# A minibinder against a bacterial four helix bundle protein

Our target is a bacterial four helix bundle protein: MTQPSSKYDLEERTAQFGESVIILCRTIKQDSICSPIINQLIRSATSIGANYSEANAASSRKDFSNKIFICKKEAQETRHWLRMLRTALPSLAEPPEPIVSECQELTLIFQKITSSLRQNTGTLKIDKLKI

Our starting binder is: MKKEEVIEIFEELKEEYRAFIKDFQNDKSEFSTERSVRDVKNILKDQIEYVIDVLEDNKDKYDLSEEEFEEMLKEFEEMLEELDQ

Structure prediction before any mutation:
Amino acid sequence: MTQPSSKYDLEERTAQFGESVIILCRTIKQDSICSPIINQLIRSATSIGANYSEANAASSRKDFSNKIFICKKEAQETRHWLRMLRTALPSLAEPPEPIVSECQELTLIFQKITSSLRQNTGTLKIDKLKI
Amino acid sequence: MKKEEVIEIFEELKEEYRAFIKDFQNDKSEFSTERSVRDVKNILKDQIEYVIDVLEDNKDKYDLSEEEFEEMLKEFEEMLEELDQ
């Protein structure tokens, strides 16, 4: 299977994840309990791809690192809001399994990337070499 | 920036990426799909390729000998080869 570079595959993957969350939320009748949870869920889920796109456009390794860390934070937050949504909809079994599974997988991807970046004092210093 | 400072930065990068490669290779089974393993691998490769690009840009700026340059370049190129295994 031919794949584009990981830079563009993950960008498309995170955008599609945000789209899947939007589609899910369009199927939910709004009430005073669900609406604030849905608002937070959509924001965090769509922010993953937005921040990853910014990471791909970063002009420094420090900026890249900061944006990837935000991607991790937003993925972890999205897991939280999916759990809250399941509780808010007691007549439903849970959010669709593909969305929950993909959110967990994206969280693992960004956890792996950020664990390396946190140890990378050289990454901050390498930007000095470009001047 | 002094040549010694440039060399020190690349030694830190070498140690950091060696550790990341080791952790990535050890932790592949945590992912449920080959797509995810490939996504992480390719991001790491892109980061190492960026380091190689910066090293090549500095060849003439920081008075690195050809021997020093080739030694550093070889180490990062070996990391890319390891990731393809």
């Amino acid at each position: 299977m031919t794949q584009p570079s990981s830079k563009y595959d993950l960008e498309e993957r995170t955008a599609q994840f945000g789209e899947s969350v939007i589609i899910l939320c369009r199927t939910i009748k709004q009430d005073s309990i669900c609406s604030p949870i849905i608002n937070q869920l959509i924001r965090s889920a769509t922010s993953i791809g937005a921040n990853y796109s910014e990471a791909n456009a970063a002009s420094s390794r420090k900026d890249f690192s900061n944006k990837i860390f935000i991607c991790k934070k937003e993925a972890q937050e999205t897991r939280h809001w999916l759990r809250m949504l399941r509780t808010a909809l007691p007549s439903l079994a849970e959010p669709p399994e593909p969305i929950v599974s993909e959110c967990q997988e994206l969280t693992l991807i960004f956890q792996k990337i950020t664990s390396s970046l946190r140890q990378n004092t050289g990454t901050l210093k390498i930007d000095k070499l470009k001047i | 920036m002094k040549k010694e400072e440039v060399i020190e930065i690349f030694e830190e990068l070498k140690e950091e990426y060696r550790a990341f490669i080791k952790d990535f290779q050890n932790d592949k089974s945590e992912f449920s799909t080959e797509r995810s393993v490939r996504d992480v691998k390719n991001i790491l490769k892109d980061q190492i390729e960026y380091v190689i690009d910066v090293l090549e840009d500095n060849k003439d700026k920081y008075d690195l000998s050809e021997e020093e340059f080739e030694e550093m370049l070889k180490e990062f190129e070996e990391m890319l080869e390891e990731l393809d295994q």

Every structure here, and every verdict on whether binding rises, falls or holds, is computed rather than measured.

## The binder's loop and the start of helix 2

We begin with binder mutations p.Ala19Ser, p.Ser36Thr and p.Lys61Asp, and in a word, the prediction is worse. Thr36 keeps serine's hydrogen bonds to target Arg13 and Glu105, Ser19 has no steady partner, and Asp61 reaches target Ile131. Binder Phe31 loses target Ile109, but the contacts offer no clear culprit. The starting design remains the current lead.

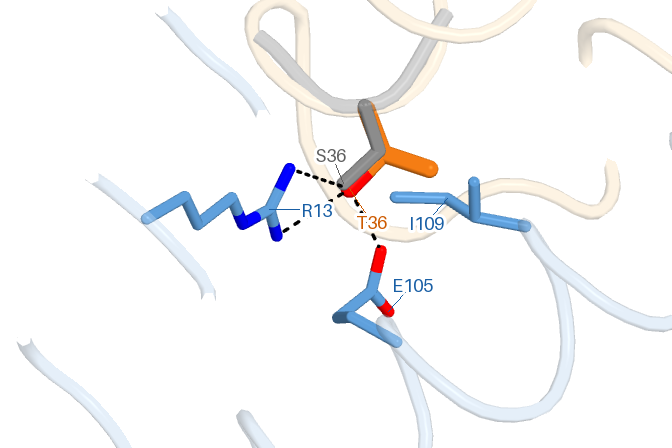
Here is p.Ser36Thr by target Arg13, Glu105 and Ile109, with the old side chain gray, the new one orange and target residues blue. These views use one predicted model apiece and draw its polar contacts as dashes; the text counts only contacts that most of the models share.

With p.Ser32Met, p.Arg35Trp and p.Ser36Thr, predicted binding is greatly diminished. Positions 32 and 36 both lose their hydrogen bonds to target Glu105. Trp35 trades a salt bridge with target Asp9 for contacts with target Ser6, Lys7 and Tyr8, and the pose shifts. Those new contacts apparently cannot replace the polar network.

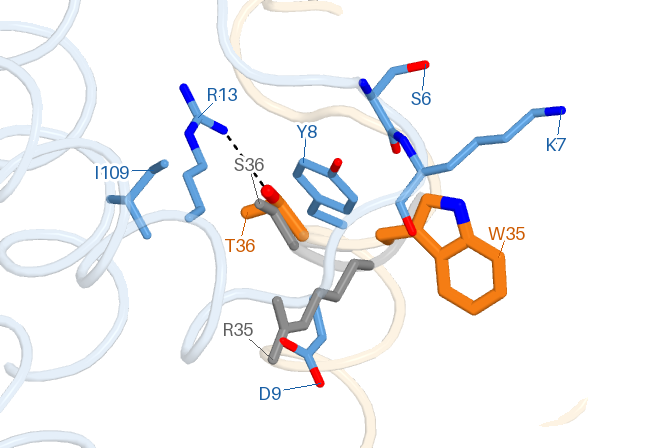
With the old binder laid onto the new pose, we see p.Arg35Trp and p.Ser36Thr by target Ser6 through Asp9, Arg13 and Ile109.

Take p.Val6Ile with p.Phe31Trp, and binding is expected to fall below the current lead's. Ile6 meets target Leu129 as valine does. Trp31 keeps target Leu108, Ile109 and Lys112 but loses Glu105, as does the backbone of binder Ser32. Perhaps the larger ring unsettles the loop.

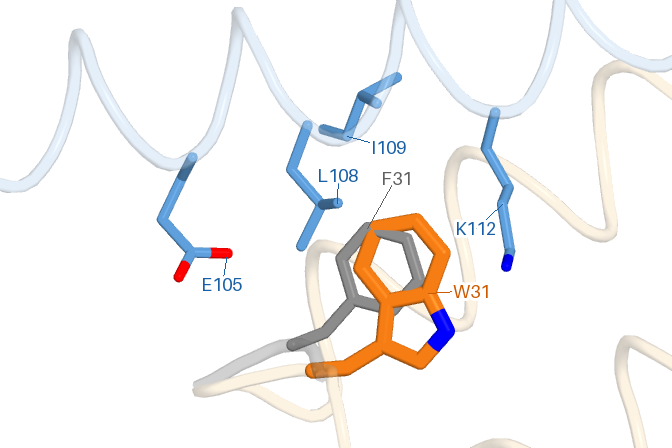
This is p.Phe31Trp against target Glu105, Leu108, Ile109 and Lys112.

## Along helix 2

If I had to sum up the prediction for p.Phe20Tyr, p.Asp39Pro and p.Gln47Arg, I'd say much worse. Tyr20 leaves target Lys112 and hydrogen-bonds to the backbone of target Arg118. Pro39 gives up a salt bridge to target Arg13, and proline tends to disrupt helices. Arg47 brings positive charge close to target Arg61. Any of these could contribute.

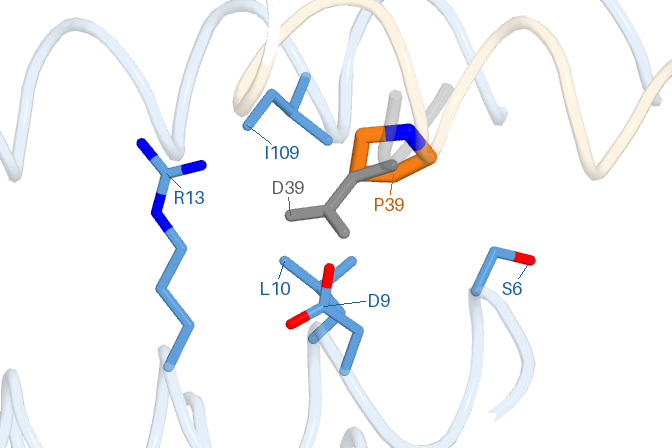
We see p.Asp39Pro near target Asp9, Leu10, Arg13 and Ile109.

For p.Arg35Asn, p.Asn42Met and p.Tyr50Phe, modelled binding is sharply reduced. Asn35 loses the salt bridge to target Asp9, and Met42 lets go of target Ser6. Phe50 still lies against target Arg61 and Ile126, but without a hydroxyl it cannot hydrogen-bond to target Lys130. The combined loss of polar contacts is a plausible cause.

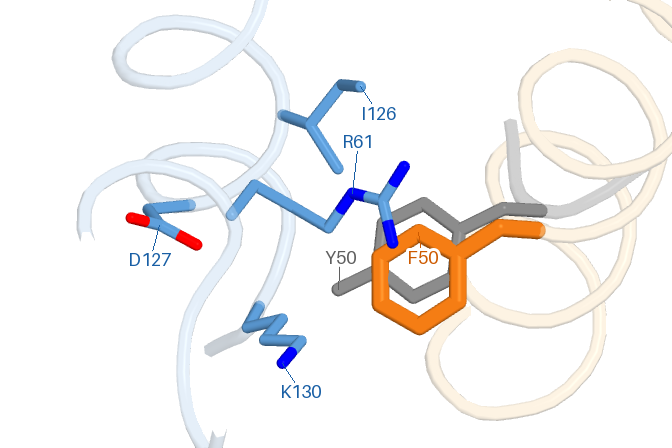
This is p.Tyr50Phe among target Arg61, Ile126, Asp127 and Lys130.

Once we make p.Ser36Ile and p.Val40Met, binding is expected to drop steeply. No reliable pose emerges, so we can only reason from the current lead. There, binder Ser36 and Val40 both touch target Ile109. Isoleucine cannot make serine's hydrogen bonds, and methionine may add crowding.

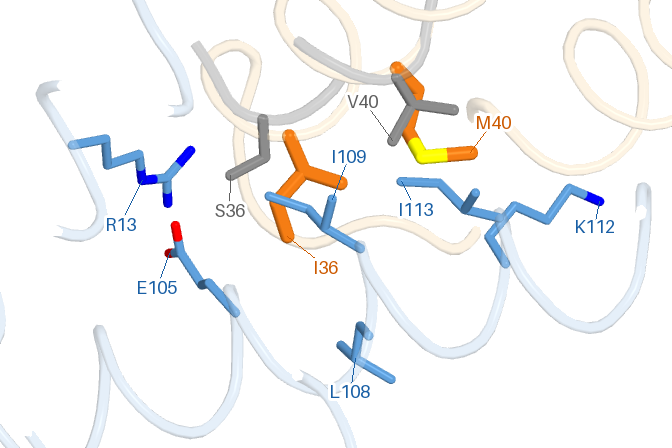
Here are p.Ser36Ile and p.Val40Met near target Arg13, Glu105, Ile109 and Ile113.

My summary of p.Tyr17Leu, p.Arg35Glu and p.Ser36Asn is far worse, by prediction. Again the placement is uncertain. Binder Tyr17 only grazes the target, but Glu35 reverses the charge that pairs with target Asp9. Asn36, though polar, may lack the geometry to bridge target Arg13 and Glu105.

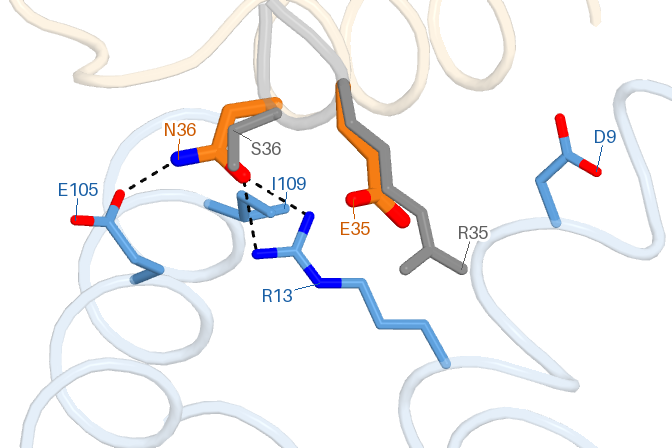
We see p.Ser36Asn and p.Arg35Glu by target Asp9, Arg13, Glu105 and Ile109.

## Helix 1 and the loop

With p.Glu12Leu and p.Asp46Asn, predicted binding is roughly preserved. Leu12 exchanges a salt bridge to target Lys125 for contact with target Gly122, while position 46 still just brushes target Lys7. So this salt bridge seems replaceable, though we keep the current lead.

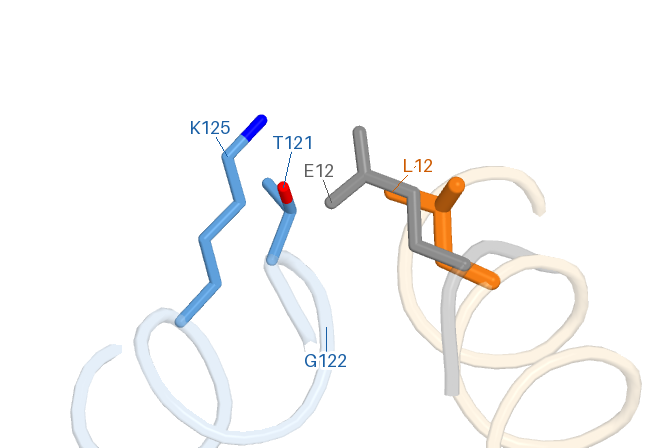
This is p.Glu12Leu beside target Thr121, Gly122 and Lys125.

Consider p.Met1Tyr, p.Phe31Ile and p.Arg35Tyr, and expected binding falls far below the current lead's. Tyr1 keeps methionine's partners, target Lys128 and Leu129. Ile31 retains only target Leu108 from the patch that phenylalanine covers, and Tyr35 loses the salt bridge to target Asp9. Both losses probably weaken this end of the interface.

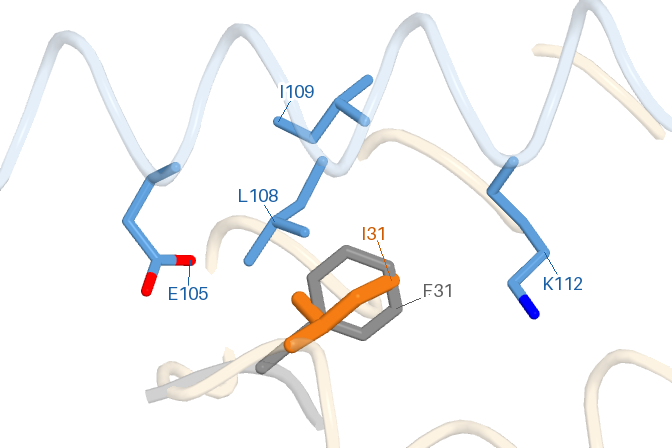
Here is p.Phe31Ile facing target Glu105, Leu108, Ile109 and Lys112.

For p.Glu12Val, p.Thr33Ile and p.Ser36Ala, the computed verdict is much worse. The binder finds no dependable position. Val12 cannot pair with target Lys125, and Ile33 alters a residue whose backbone bonds to target Glu105. Notice that Ala36 is smaller than serine, so bulk cannot explain every setback at this position. The missing hydroxyl may matter.

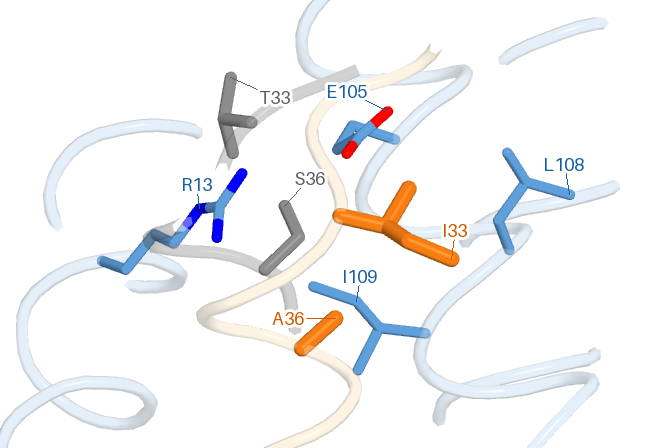
With the variant laid onto the earlier pose, p.Ser36Ala and p.Thr33Ile appear by target Arg13, Glu105, Leu108 and Ile109.

With p.Glu12Phe, p.Leu13Met and p.Phe20Arg, modelled binding is diminished. Phe12 swaps its salt bridge for broad contact with target Arg118, Thr121, Gly122 and Lys125, and Met13 keeps leucine's partners. Arg20 bonds to the backbone of target Ile113 but leaves target Lys112 and Ser116. Binder Val6 and Phe10 also lose target Leu129, suggesting that helix 1 sits less snugly.

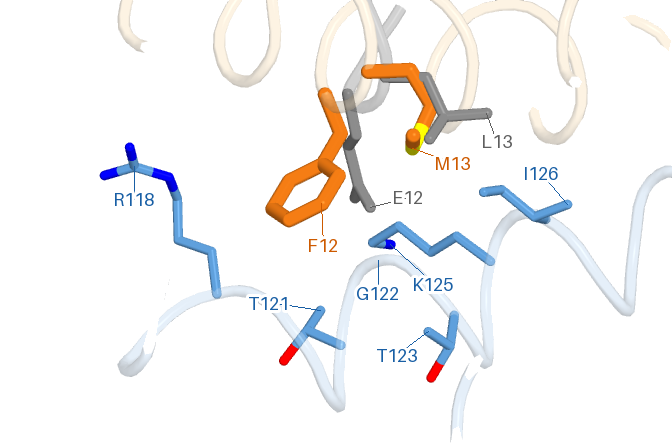
We see p.Glu12Phe and p.Leu13Met along target Arg118, Thr121, Gly122, Lys125 and Ile126.

Introduce p.Glu16Leu and p.Ser36Phe, and binding is expected to decrease greatly. We get no trustworthy pose. In the current lead, binder Glu16 hydrogen-bonds to target Thr121 and to the backbone there and at Gly122. Leucine cannot do that, nor can Phe36 replace serine's bonds, so polar anchors presumably go at separate sites.

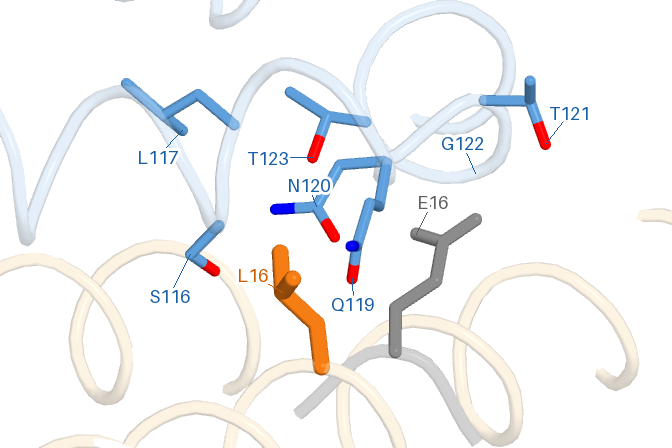
With the variant laid onto the earlier pose, p.Glu16Leu appears by target Asn120, Thr121 and Gly122.

## The middle of the interface

In a word, the prediction for p.Asn42Asp, p.Ile43Phe and p.Tyr62Trp is better. Asp42 stays against target Ser6, and Trp62 against target Leu129. Phe43 keeps target Ile113, exchanges target Tyr52 for Phe64, and makes a backbone hydrogen bond to target Ser6. Binder Gln47 also gains a hydrogen bond to target Arg61. The ring may fill this hydrophobic patch better, though no trial isolates it. All three mutations enter the current lead.

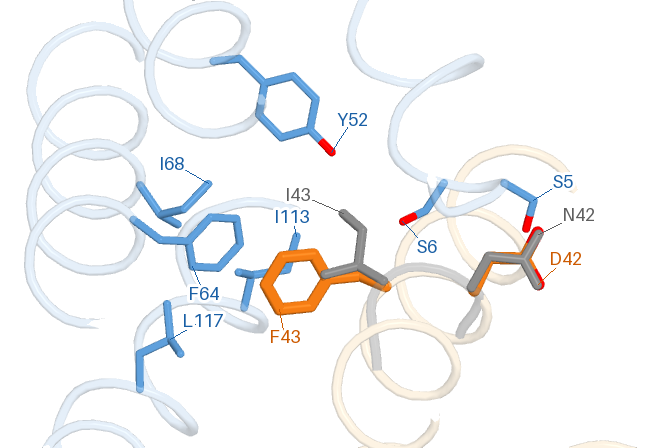
Here are p.Ile43Phe and p.Asn42Asp near target Ser6, Tyr52, Phe64 and Ile113.

With p.Phe20Leu, p.Asp27Asn and p.Phe43Glu, predicted binding is reduced. The binder adopts a different pose, with Leu20 against target Leu124. Asn27 loses the salt bridge to target Lys112, and Glu43 leaves target Phe64 and Ile113, merely skimming Ile131. A charge probably suits that hydrophobic patch poorly.

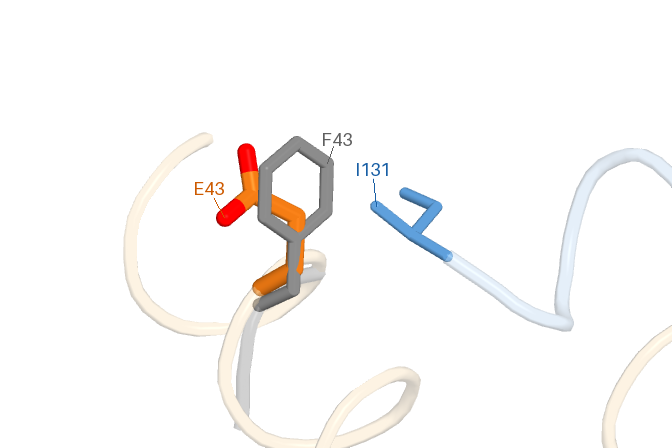
With the old binder laid onto the new pose, we see p.Phe43Glu near target Ile131.

Once p.Met1Tyr and p.Ser36Ile are in, expected binding lies far below the current lead's. The pose is again unresolved. Tyr1 keeps its contacts in an earlier trial, whereas Ile36 has already accompanied a lost pose, so I suspect the missing bonds to target Arg13 and Glu105.

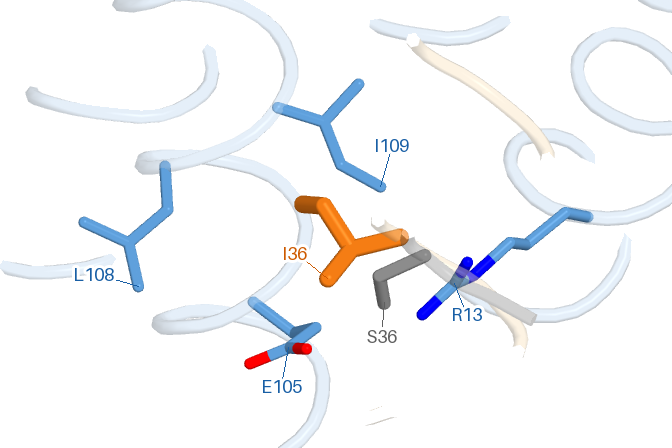
With the variant laid onto the earlier pose, p.Ser36Ile appears by target Arg13, Glu105, Leu108 and Ile109.

If I had to sum up p.Phe20Ile with p.Asp46Gln, I'd say better, as modelled. Ile20 keeps target Ser116 and trades target Lys112 for Gln119 and Asn120. Nearby, binder Tyr17 and Asp23 gain hydrogen bonds to target Asn120 and Gln119, respectively. In the current lead, Asp46 hydrogen-bonds to target Ser5 and Ser6; Gln46 bonds to the backbone of target Lys7 instead. Isoleucine's compact, branched shape may let helix 1 settle closer, but the credit is shared. Both mutations join the current lead.

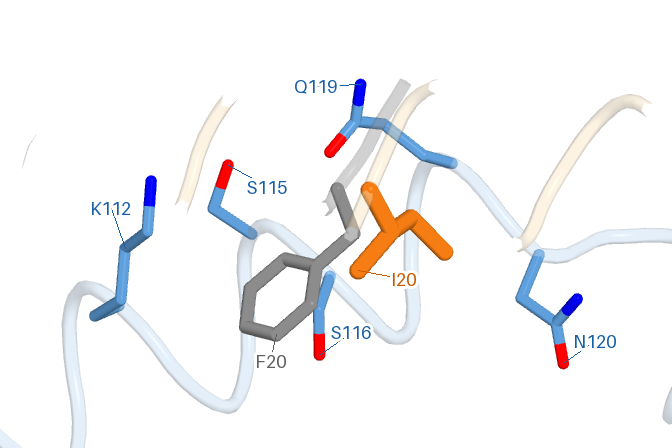
This is p.Phe20Ile by target Lys112, Ser116, Gln119 and Asn120.

## The rim and outer surface

With p.Lys41Arg and p.Glu75Ser, computed binding is essentially preserved. Neither position, on helices 2 and 3, holds a steady target contact before or after, which probably explains the indifference. The current lead stands.

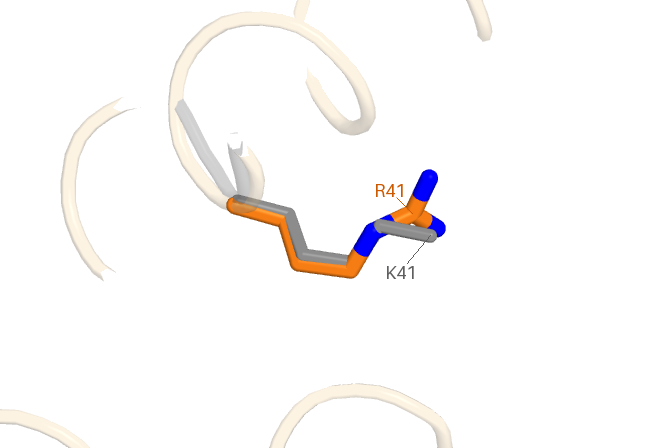
We see p.Lys41Arg, with no target residue close enough to draw.

Given p.Thr33Ser and p.Lys61His, binding is expected to stay about level with the current lead. Ser33 restores a backbone hydrogen bond to target Glu105 that the current lead lacks. His61 rests on target Ile131, which lysine only brushes. These added contacts bring no clear predicted gain, and neither mutation is kept.

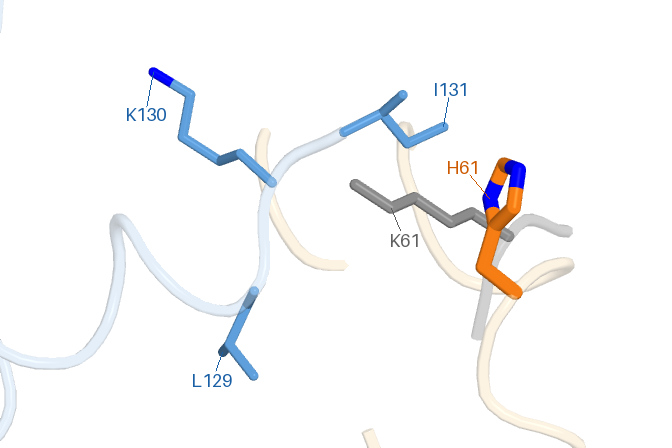
Here is p.Lys61His beside target Leu129, Lys130 and Ile131.

## What the target asks of a binder

The best design carries p.Phe20Ile, p.Asn42Asp, p.Ile43Phe, p.Asp46Gln and p.Tyr62Trp. It has a confidently modelled interface and is predicted to bind better than the start.

Its sequence is: MKKEEVIEIFEELKEEYRAIIKDFQNDKSEFSTERSVRDVKDFLKQQIEYVIDVLEDNKDKWDLSEEEFEEMLKEFEEMLEELDQ

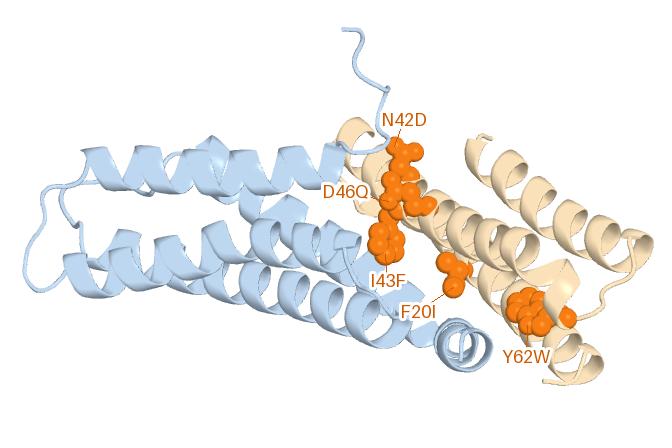
The whole final complex shows the target in pale blue and the binder in pale orange, with side chains that differ from the start as orange spheres.

So what do the predictions favor? They favor a polar network around target Asp9, Arg13 and Glu105, supplied by binder Ser32, Arg35, Ser36 and Asp39. Serine at 36 stands out: every replacement tried fares worse, although always alongside other mutations.

They also favor phenylalanine at 31 over target Leu108, Ile109 and Lys112, phenylalanine at 43 against target Phe64 and Ile113, and isoleucine at 20 by target Ser116 and Asn120. Around these, the best design keeps acidic Glu16 at target Thr121, Asp27 at target Lys112, and Tyr50's hydroxyl at target Lys130, while hydrophobic Ile9, Phe10 and Trp62 cover target Leu129.

The predictions argue against losing the hydroxyl at 36 or the positive charge at 35, resizing the ring at 31, placing charge at 43, or putting proline in helix 2. Positions 41 and 75 appear tolerant, but offer no evident gain.